Mutational analysis of a nanobody against a Prevotella Fic family protein

The site on this target, a Fic family protein from Prevotella, mixes leucine, isoleucine and tryptophan side chains with lysines and acidic residues. A binder has to cover the nonpolar surface without stripping water from charged groups that it cannot pair. All structures here are modeled, so every effect on binding is a prediction rather than a measurement.

Target sequence: MMPTSNHQQKEVLTALLTGERHIQKLMNVCGYKDRDSFRKSVLNVMIEKEWVTMTLPDKPKSKSQRYVITEKDKKEI

Starting nanobody (VHH, 120 residues): QVQLQESGGGLVQPGGSLRLSCAASGLTDSNYIMSWYRQAPGKERELVATTAGSPGPSQYADSVKGRFTISRDNAKNTVSLQMNSLKPEDTAVYYCNLLVFGDTHLDYYWGQGTQVTVSS

Modelled complex:
Amino acid sequence: MMPTSNHQQKEVLTALLTGERHIQKLMNVCGYKDRDSFRKSVLNVMIEKEWVTMTLPDKPKSKSQRYVITEKDKKEI
Amino acid sequence: QVQLQESGGGLVQPGGSLRLSCAASGLTDSNYIMSWYRQAPGKERELVATTAGSPGPSQYADSVKGRFTISRDNAKNTVSLQMNSLKPEDTAVYYCNLLVFGDTHLDYYWGQGTQVTVSS
Repeated sequence: MMPTSNHQQKEVLTALLTGERHIQKLMNVCGYKDRDSFRKSVLNVMIEKEWVTMTLPDKPKSKSQRYVITEKDKKEI
Repeated sequence: QVQLQESGGGLVQPGGSLRLSCAASGLTDSNYIMSWYRQAPGKERELVATTAGSPGPSQYADSVKGRFTISRDNAKNTVSLQMNSLKPEDTAVYYCNLLVFGDTHLDYYWGQGTQVTVSS
């Protein structure tokens, strides 16, 4: 129940609570250096879990790509 | 059952300080993020501060940077918000929020809120 990237998942979600971010900002928050490894081990896992959503899902590696917290997981009182 | 207990709201003059506290109970693990939101009359609820943990990164709304400090006591599952240099525009109901990681979704839990009023 404790994936190796759990701390990094917290850091990603914390950054996204204040708005959409591009991949380099998320890597910087996590102290992660390799983009492809970050995509595979952190970001794609969170997208598969539907915690995070791409703003341009048809163009996964676009320089305009941003990431947001998936809206269906935000609940009002 | 996850429950949140907020405290520390009140009436204060401009330039004053308050410290909010929120204790969480009913948690089964440490996979959660704690935050403070606020809602002024006629406005949408907005994020004020959030923290991944202590130590850990924290984020703040631009309007409170430099004045508010979020902190978390992991042993007590408690988050606090130190609010300094308070302004009338900080007047709002402040809500504690818990974001819990599920295997397939995120769950959000909310406190009932505590009123902060900044007025001369």

Numbering is sequential along each chain, not by an antibody scheme. Target residues are labeled as such, and all others belong to the binder. Initially, the CDR1 and CDR2 loops lie against the helix bearing target K10, L13 and T14, CDR3 covers target W51, and the framework reaches target L17, T18 and I77. Each trial mutates the incumbent, the best design so far.

Trial 1 makes I to F at position 33 and D to G at position 103. I33 rests on target K10 and L13, while D103 grazes target K49. Predicted affinity falls. F33 extends to target T14 and L17, and the G103 backbone bonds to target W51, but the backbone hydrogen bonds of S30 and G102 disappear. The larger ring or the more flexible loop may displace its neighbors.

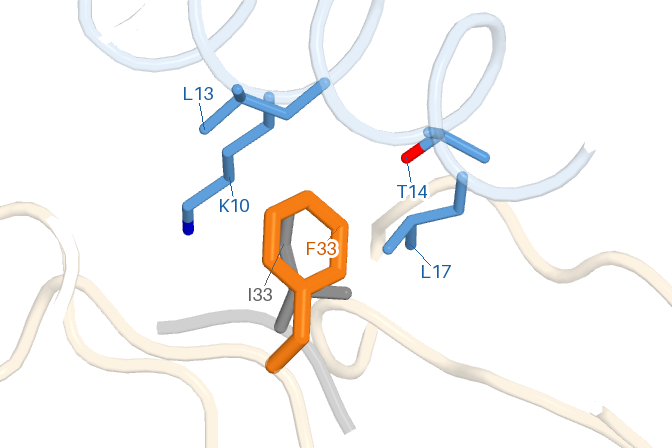
I to F at position 33, with the old side chain gray, the new one orange, and target K10, L13, T14 and L17 blue. The close-ups each come from a single predicted structure, whose polar contacts are dashed; the text follows the consensus of the predictions, so the two can differ.

Trial 2 combines P to L at position 57, which contacts target E11, with L to I at position 106, which contacts target L13 and W51. Predicted binding is reduced. L57 adds target T14, whereas I106 loses target L13, possibly because its earlier branching shortens its reach. Either mutation could be responsible.

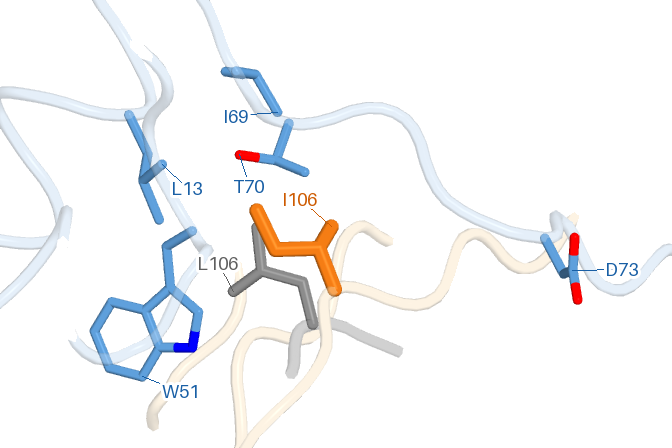
L to I at position 106, with target L13, W51 and I69.

Trial 3 tests D to R at position 103, at the edge of target K49, and L to Q at position 106, against target L13 and W51. Predicted affinity falls sharply, and the complex cannot be modeled reliably. A polar amide on nonpolar surface and a positive charge near a lysine are both plausible costs.

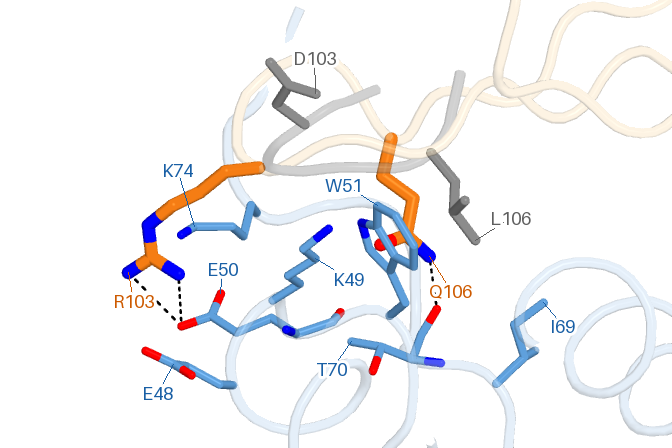
L to Q at position 106 and D to R at position 103, with target K49, W51 and I69.

Trial 4 introduces Y to R at position 32 and T to M at position 50. Y32 brushes target K10, and T50 sits on target T14 and L17. The pair is predicted to destabilize the complex. No dependable binding geometry emerges, so crowding by methionine and repulsion between arginine and target K10 remain conjectures.

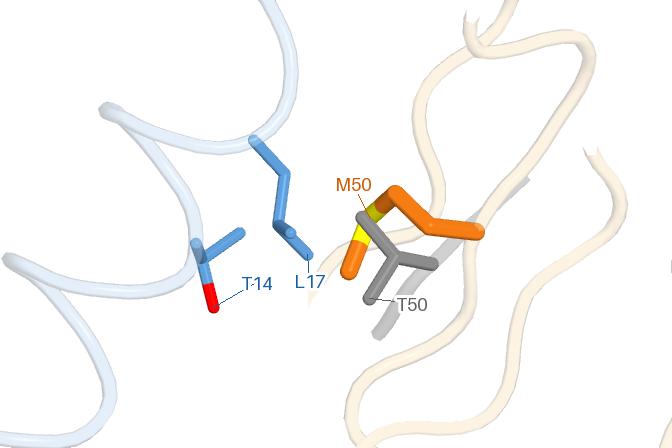
T to M at position 50, with target T14 and L17.

Trial 5 makes S to D at position 54, P to T at position 57 and H to R at position 105. S54 has no persistent partner, P57 contacts target E11, and H105 has a backbone hydrogen bond to target W51. Predicted affinity rises, and this design becomes the incumbent. D54 meets target H7 and forms a salt bridge with target K10. T57 lies against that lysine and makes a backbone hydrogen bond to target T14, which I33 now also reaches. R105 keeps only marginal contact, so the gain probably comes from charge pairing and a closer fit in CDR2, although no mutation is isolated.

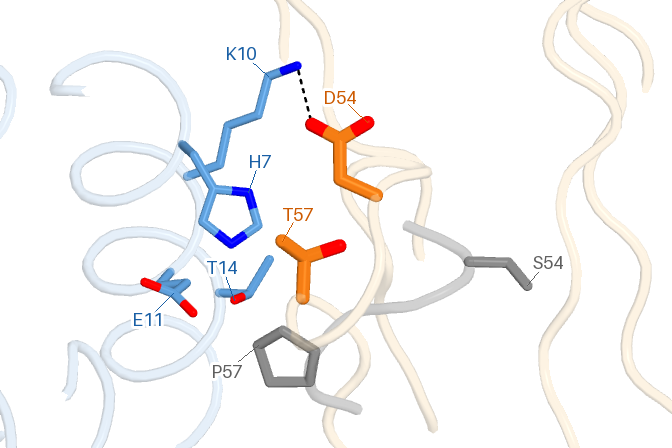
P to T at position 57 and S to D at position 54, with target H7, K10, E11 and T14.

Trial 6 pairs V to L at position 100, which lacks a stable contact, with Y to W at position 108, which hydrogen-bonds to the backbone of target T70. Predicted binding is improved, and both mutations are carried forward. W108 lies against target L17, I69 and K74, and N31 gains a hydrogen bond to target N6. The broader indole likely buries enough nonpolar surface to outweigh the lost tyrosine bond. L100 still has no steady partner but could influence loop shape.

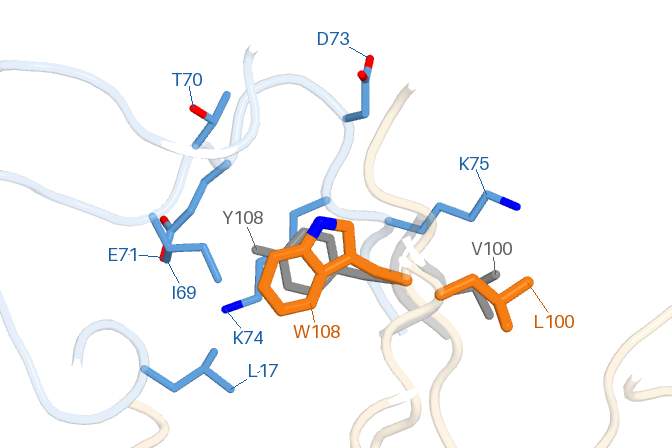
Y to W at position 108 and V to L at position 100, with target L17, I69, T70 and K74.

Trial 7 tests A to T at position 52, against target K10, and P to G at position 55, which skims target H7. Predicted affinity falls. T52 reaches target T14, but I33, T50 and T57 lose their interactions with that residue. The branched side chain may intrude on an already well-fitted surface, a cost that new contacts with target K10 and E11 apparently do not repay.

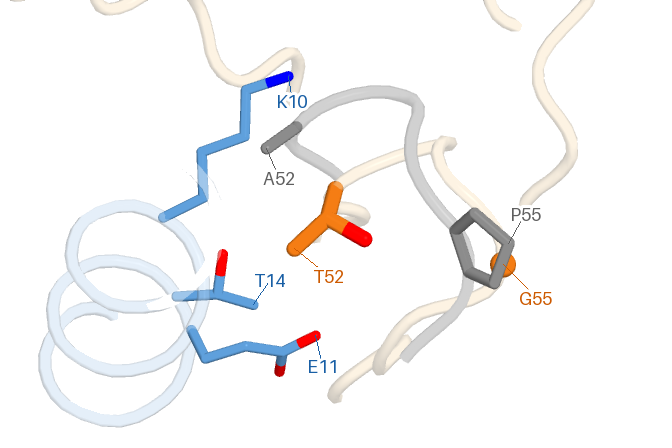
A to T at position 52 and P to G at position 55, with target K10, E11 and T14.

Trial 8 repeats A to T at position 52, now with G to S at position 53. A52 contacts target K10, and G53 has no consistent partner. Predicted binding is greatly reduced. T52 trades target K10 for target T14, S53 only grazes the lysine, and the T57 backbone bond is again lost. The recurrence suggests that position 52 needs a small residue, though both trials also add or remove a glycine.

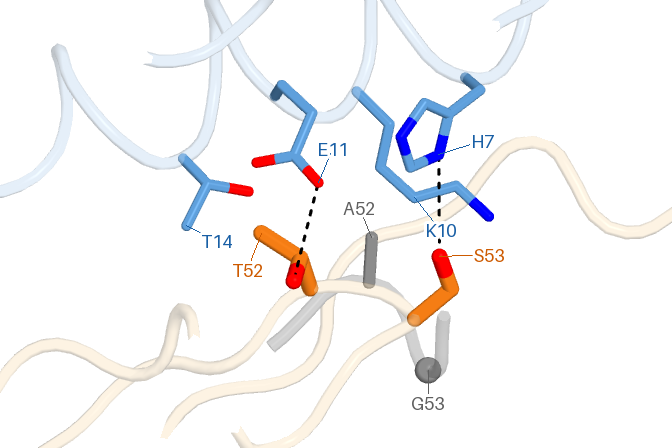
A to T at position 52 and G to S at position 53, with target H7, K10 and T14.

Trial 9 makes S to A at position 30 and S to K at position 35. These serines lightly touch target K10 and L17, respectively. The mutations are predicted to destabilize the complex strongly. A30 gains a backbone bond to target K10 and K35 presses on target L17, but the D54 salt bridge and some L47 and T50 packing are lost. A long, charged side chain probably fits poorly over the leucine.

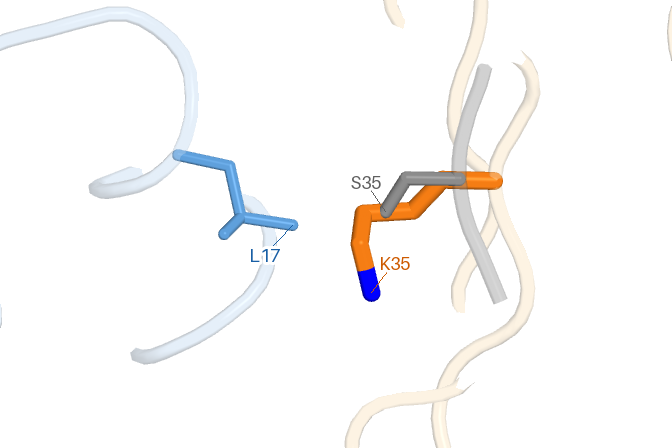
S to K at position 35, with target L17.

Trial 10 combines D to Y at position 54, the salt-bridge partner of target K10, with W to Y at position 108, which covers target L17, I69 and K74. Predicted affinity falls steeply. Y54 contacts target H7 and hydrogen-bonds to target K10 but offers no countercharge, and Y108 retains only target K74. Weaker charge pairing and reduced nonpolar burial probably both contribute.

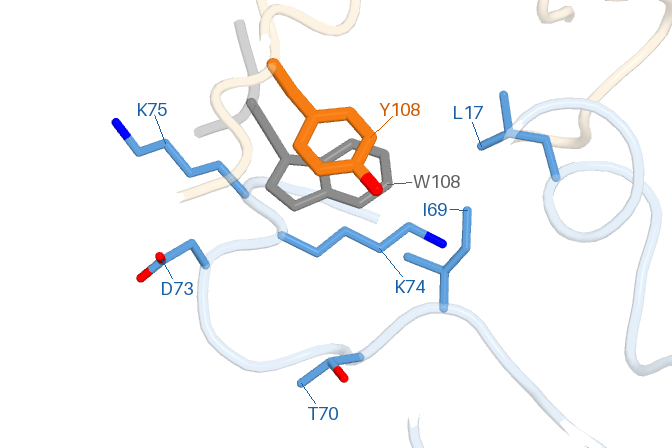
W to Y at position 108, with target L17, I69 and K74.

Trial 11 introduces S to L at position 30 and S to R at position 35, where the serines skim target K10 and L17. Predicted binding is much reduced, and the binder's placement is uncertain. With no contacts to interpret, the resemblance to trial 9 only suggests that position 35 accommodates long cationic side chains poorly.

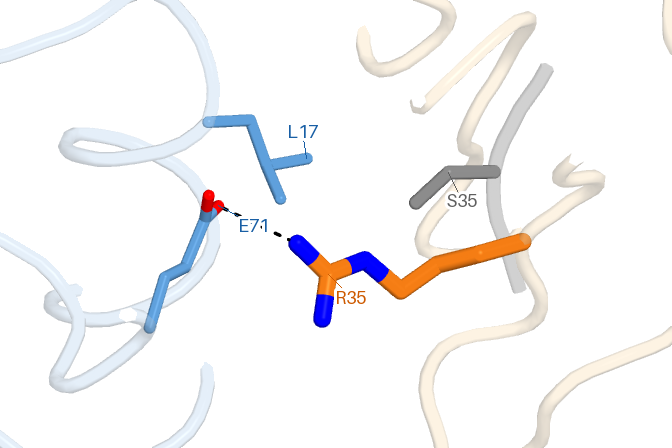
S to R at position 35, with target L17 and E71.

Trial 12 tests T to S at position 50, seated on target T14 and L17, and G to F at position 102, in slight contact with target W51. Predicted affinity falls. S50 scarcely reaches either partner, L47 loses target L17, and F102 adds no substantial packing. New hydrogen bonds appear elsewhere, but they may not compensate for the missing threonine methyl group.

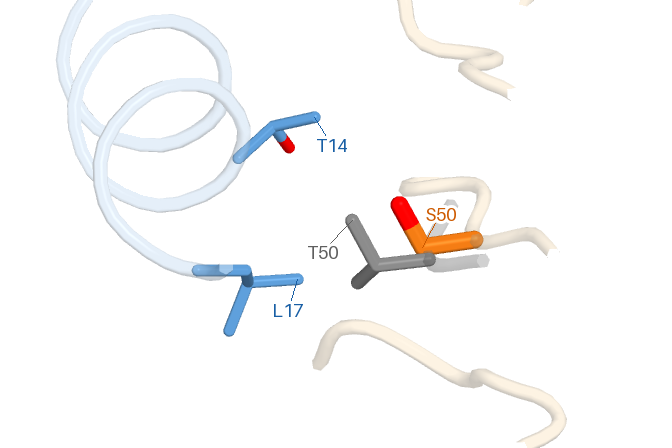
T to S at position 50, with target T14 and L17.

Trial 13 makes L to M at position 99 and D to T at position 107, which have glancing contacts with target I69 and K75, respectively. Predicted binding is essentially unchanged, and the incumbent stays. M99 reaches target L13, T107 has no stable partner, and L106 and W110 lose interactions with target I69, K74 and K75. The gain and the losses may cancel.

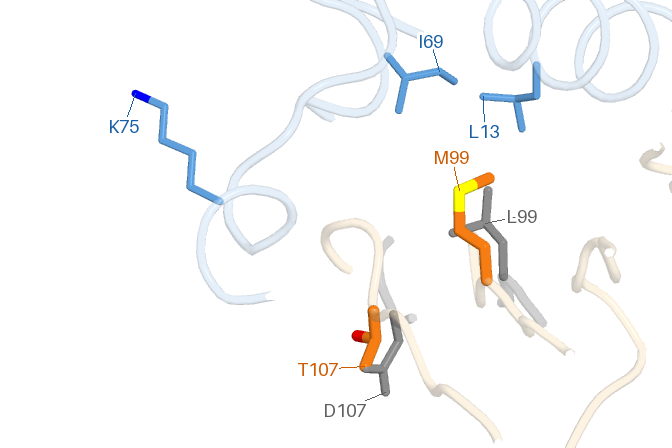
L to M at position 99 and D to T at position 107, with target L13, I69 and K75.

Trial 14 combines S to D at position 35, F to L at position 101 and L to V at position 106. S35 grazes target L17, F101 covers target K10, L13 and W51, and L106 contacts target W51 and I69. Predicted affinity holds about level, so none is retained. The binder shifts, yet L101 keeps target L13 and W51, V106 keeps both partners, and D35 stays marginal. Smaller nonpolar residues seem adequate at positions 101 and 106.

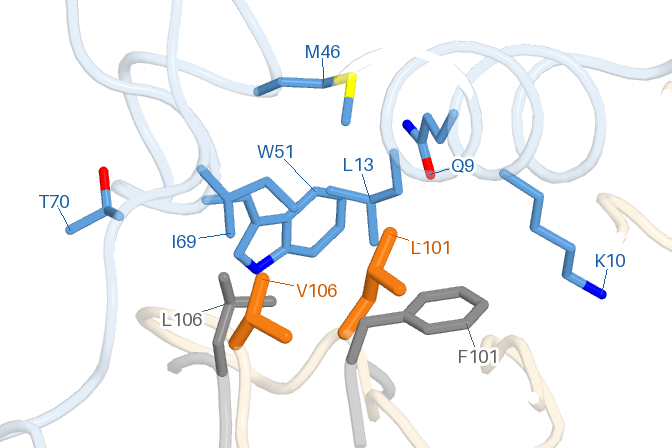
F to L at position 101 and L to V at position 106, with target K10, L13, W51 and I69.

Trial 15 pairs D to E at position 54, salt-bridged to target K10, with F to P at position 101, against target K10, L13 and W51. The pair is predicted to stabilize the complex and gives a new incumbent. E54 keeps the salt bridge, lies along the lysine and hydrogen-bonds to target H7. P101 contacts only target W51, but G102 gains a backbone bond to that residue, and R105 bonds backbone to backbone with target K49 and meets target D73. Glutamate's extra reach, a proline-stiffened CDR3 or both may explain the gain.

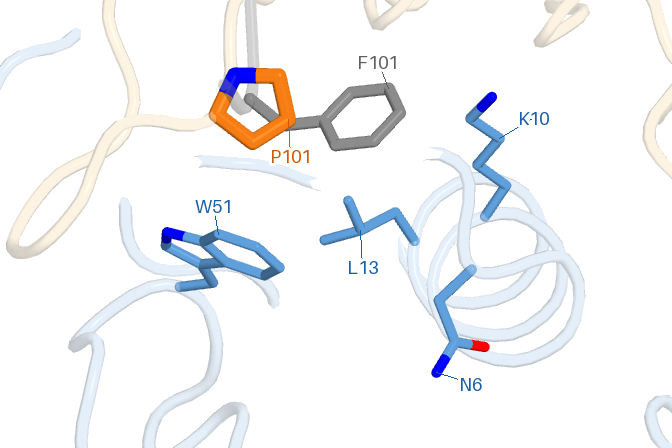
F to P at position 101, with target K10, L13 and W51.

Trial 16 makes T to S at position 50, on target T14 and L17, and D to T at position 103, at the fringe of target K49. Predicted affinity falls markedly. T103 remains peripheral, while S50 nearly loses both partners and I33, L47 and E54 shed packing, even as R105 gains a salt bridge to target E50. Together with trial 12, this suggests that the threonine methyl helps seat the binder on the helix.

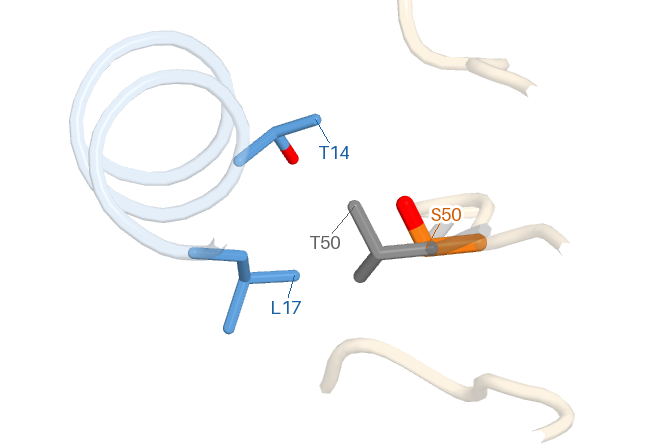
T to S at position 50, shown beside target T14 and L17.

Trial 17 tests A to D at position 52, against target K10, and W to E at position 108, now touching target L17, I69, D73 and K74. Predicted binding is severely reduced. The binder moves, D52 still contacts target K10, and E54 loses its bond to target H7. E108 forms a salt bridge with target K72 but abandons the tryptophan's partners. That ion pair is probably a poor substitute for a buried indole.

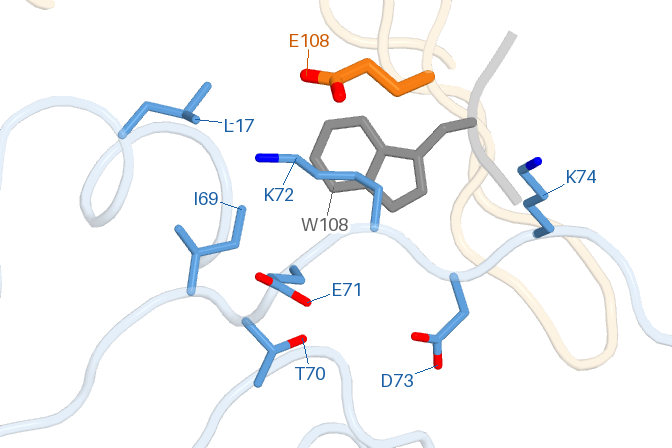
W to E at position 108, with target L17, I69, K72 and K74.

Trial 18 introduces E to G at position 54, L to Q at position 106 and W to R at position 108. E54 engages target H7 and K10, L106 contacts target W51 and I69, and W108 spans target L17, I69, D73 and K74. A large fall in predicted affinity follows, and no trustworthy arrangement of the chains is found. Removing a salt bridge while making two nonpolar contact residues polar is the likely cause.

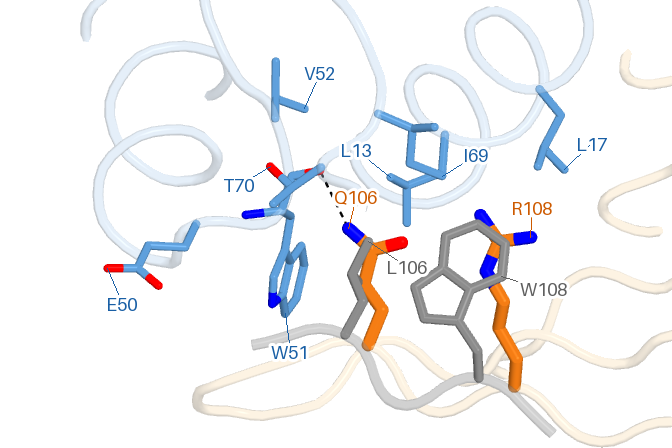
W to R at position 108 and L to Q at position 106, with target L17, W51 and I69.

Trial 19 makes S to K at position 30, which brushes target K10, and G to S at position 102, whose backbone bonds to target W51. Predicted binding is about the same, and the incumbent stands. K30 stays marginal, S102 preserves the bond, and R105 adds a backbone bond to the same tryptophan. Neither new side chain appears to contribute much to the interface.

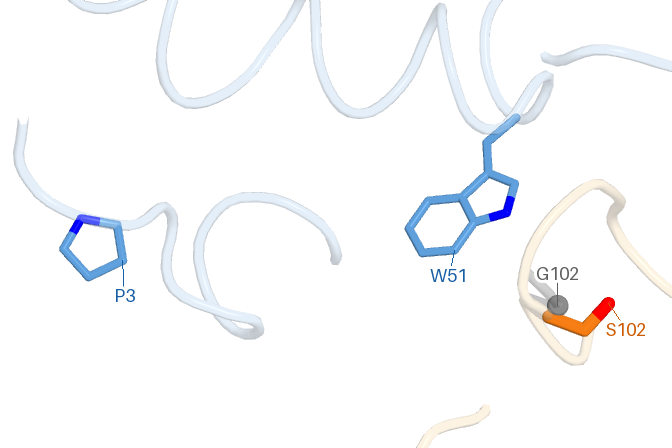
G to S at position 102, with target P3 and W51.

The best design overall is that of trial 15, which accumulates E54, T57, L100, P101, R105 and W108. Its predicted binding is greatly improved over the starting design, and its interface is modeled with confidence.

Final sequence: QVQLQESGGGLVQPGGSLRLSCAASGLTDSNYIMSWYRQAPGKERELVATTAGEPGTSQYADSVKGRFTISRDNAKNTVSLQMNSLKPEDTAVYYCNLLLPGDTRLDWYWGQGTQVTVSS

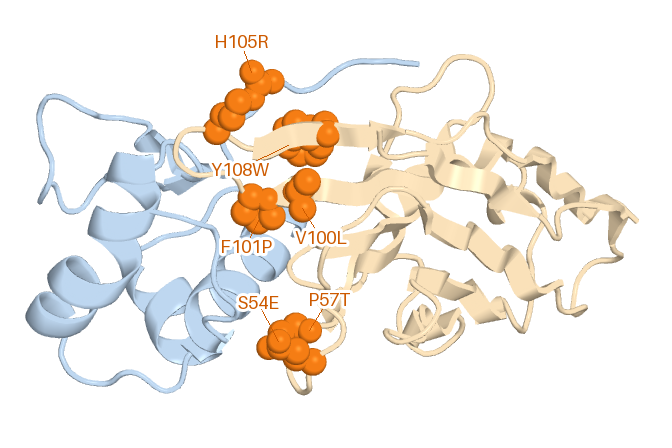
The final complex, with the target pale blue, the binder pale orange and side chains that differ from the start as orange spheres.

The predictions favor a binder that combines charge pairing at one end of the target helix with nonpolar packing at the other, although mutations made in groups leave each position's role an inference. Position 54 is best acidic, with glutamate reaching both target H7 and K10. Position 108 favors tryptophan across target L17, I69 and K74, and position 106 an aliphatic residue, such as leucine or valine, on target W51 and I69. Along the helix, the preferred set is isoleucine at 33, alanine at 52 and threonine at 50 and 57. Proline at 101 is compatible with CDR3 backbone bonds to target K49 and W51, while framework residues R45, L47, Y95 and W110 complete the interface.

The predictions disfavor lysine or arginine at 35, serine or methionine at 50, larger residues at 52, loss of the negative charge at 54, glutamine at 106, and tyrosine or a charged residue at 108. Added hydrogen bonds or salt bridges do not appear to improve predicted binding when they come at the expense of packing on target T14, L17 and I69.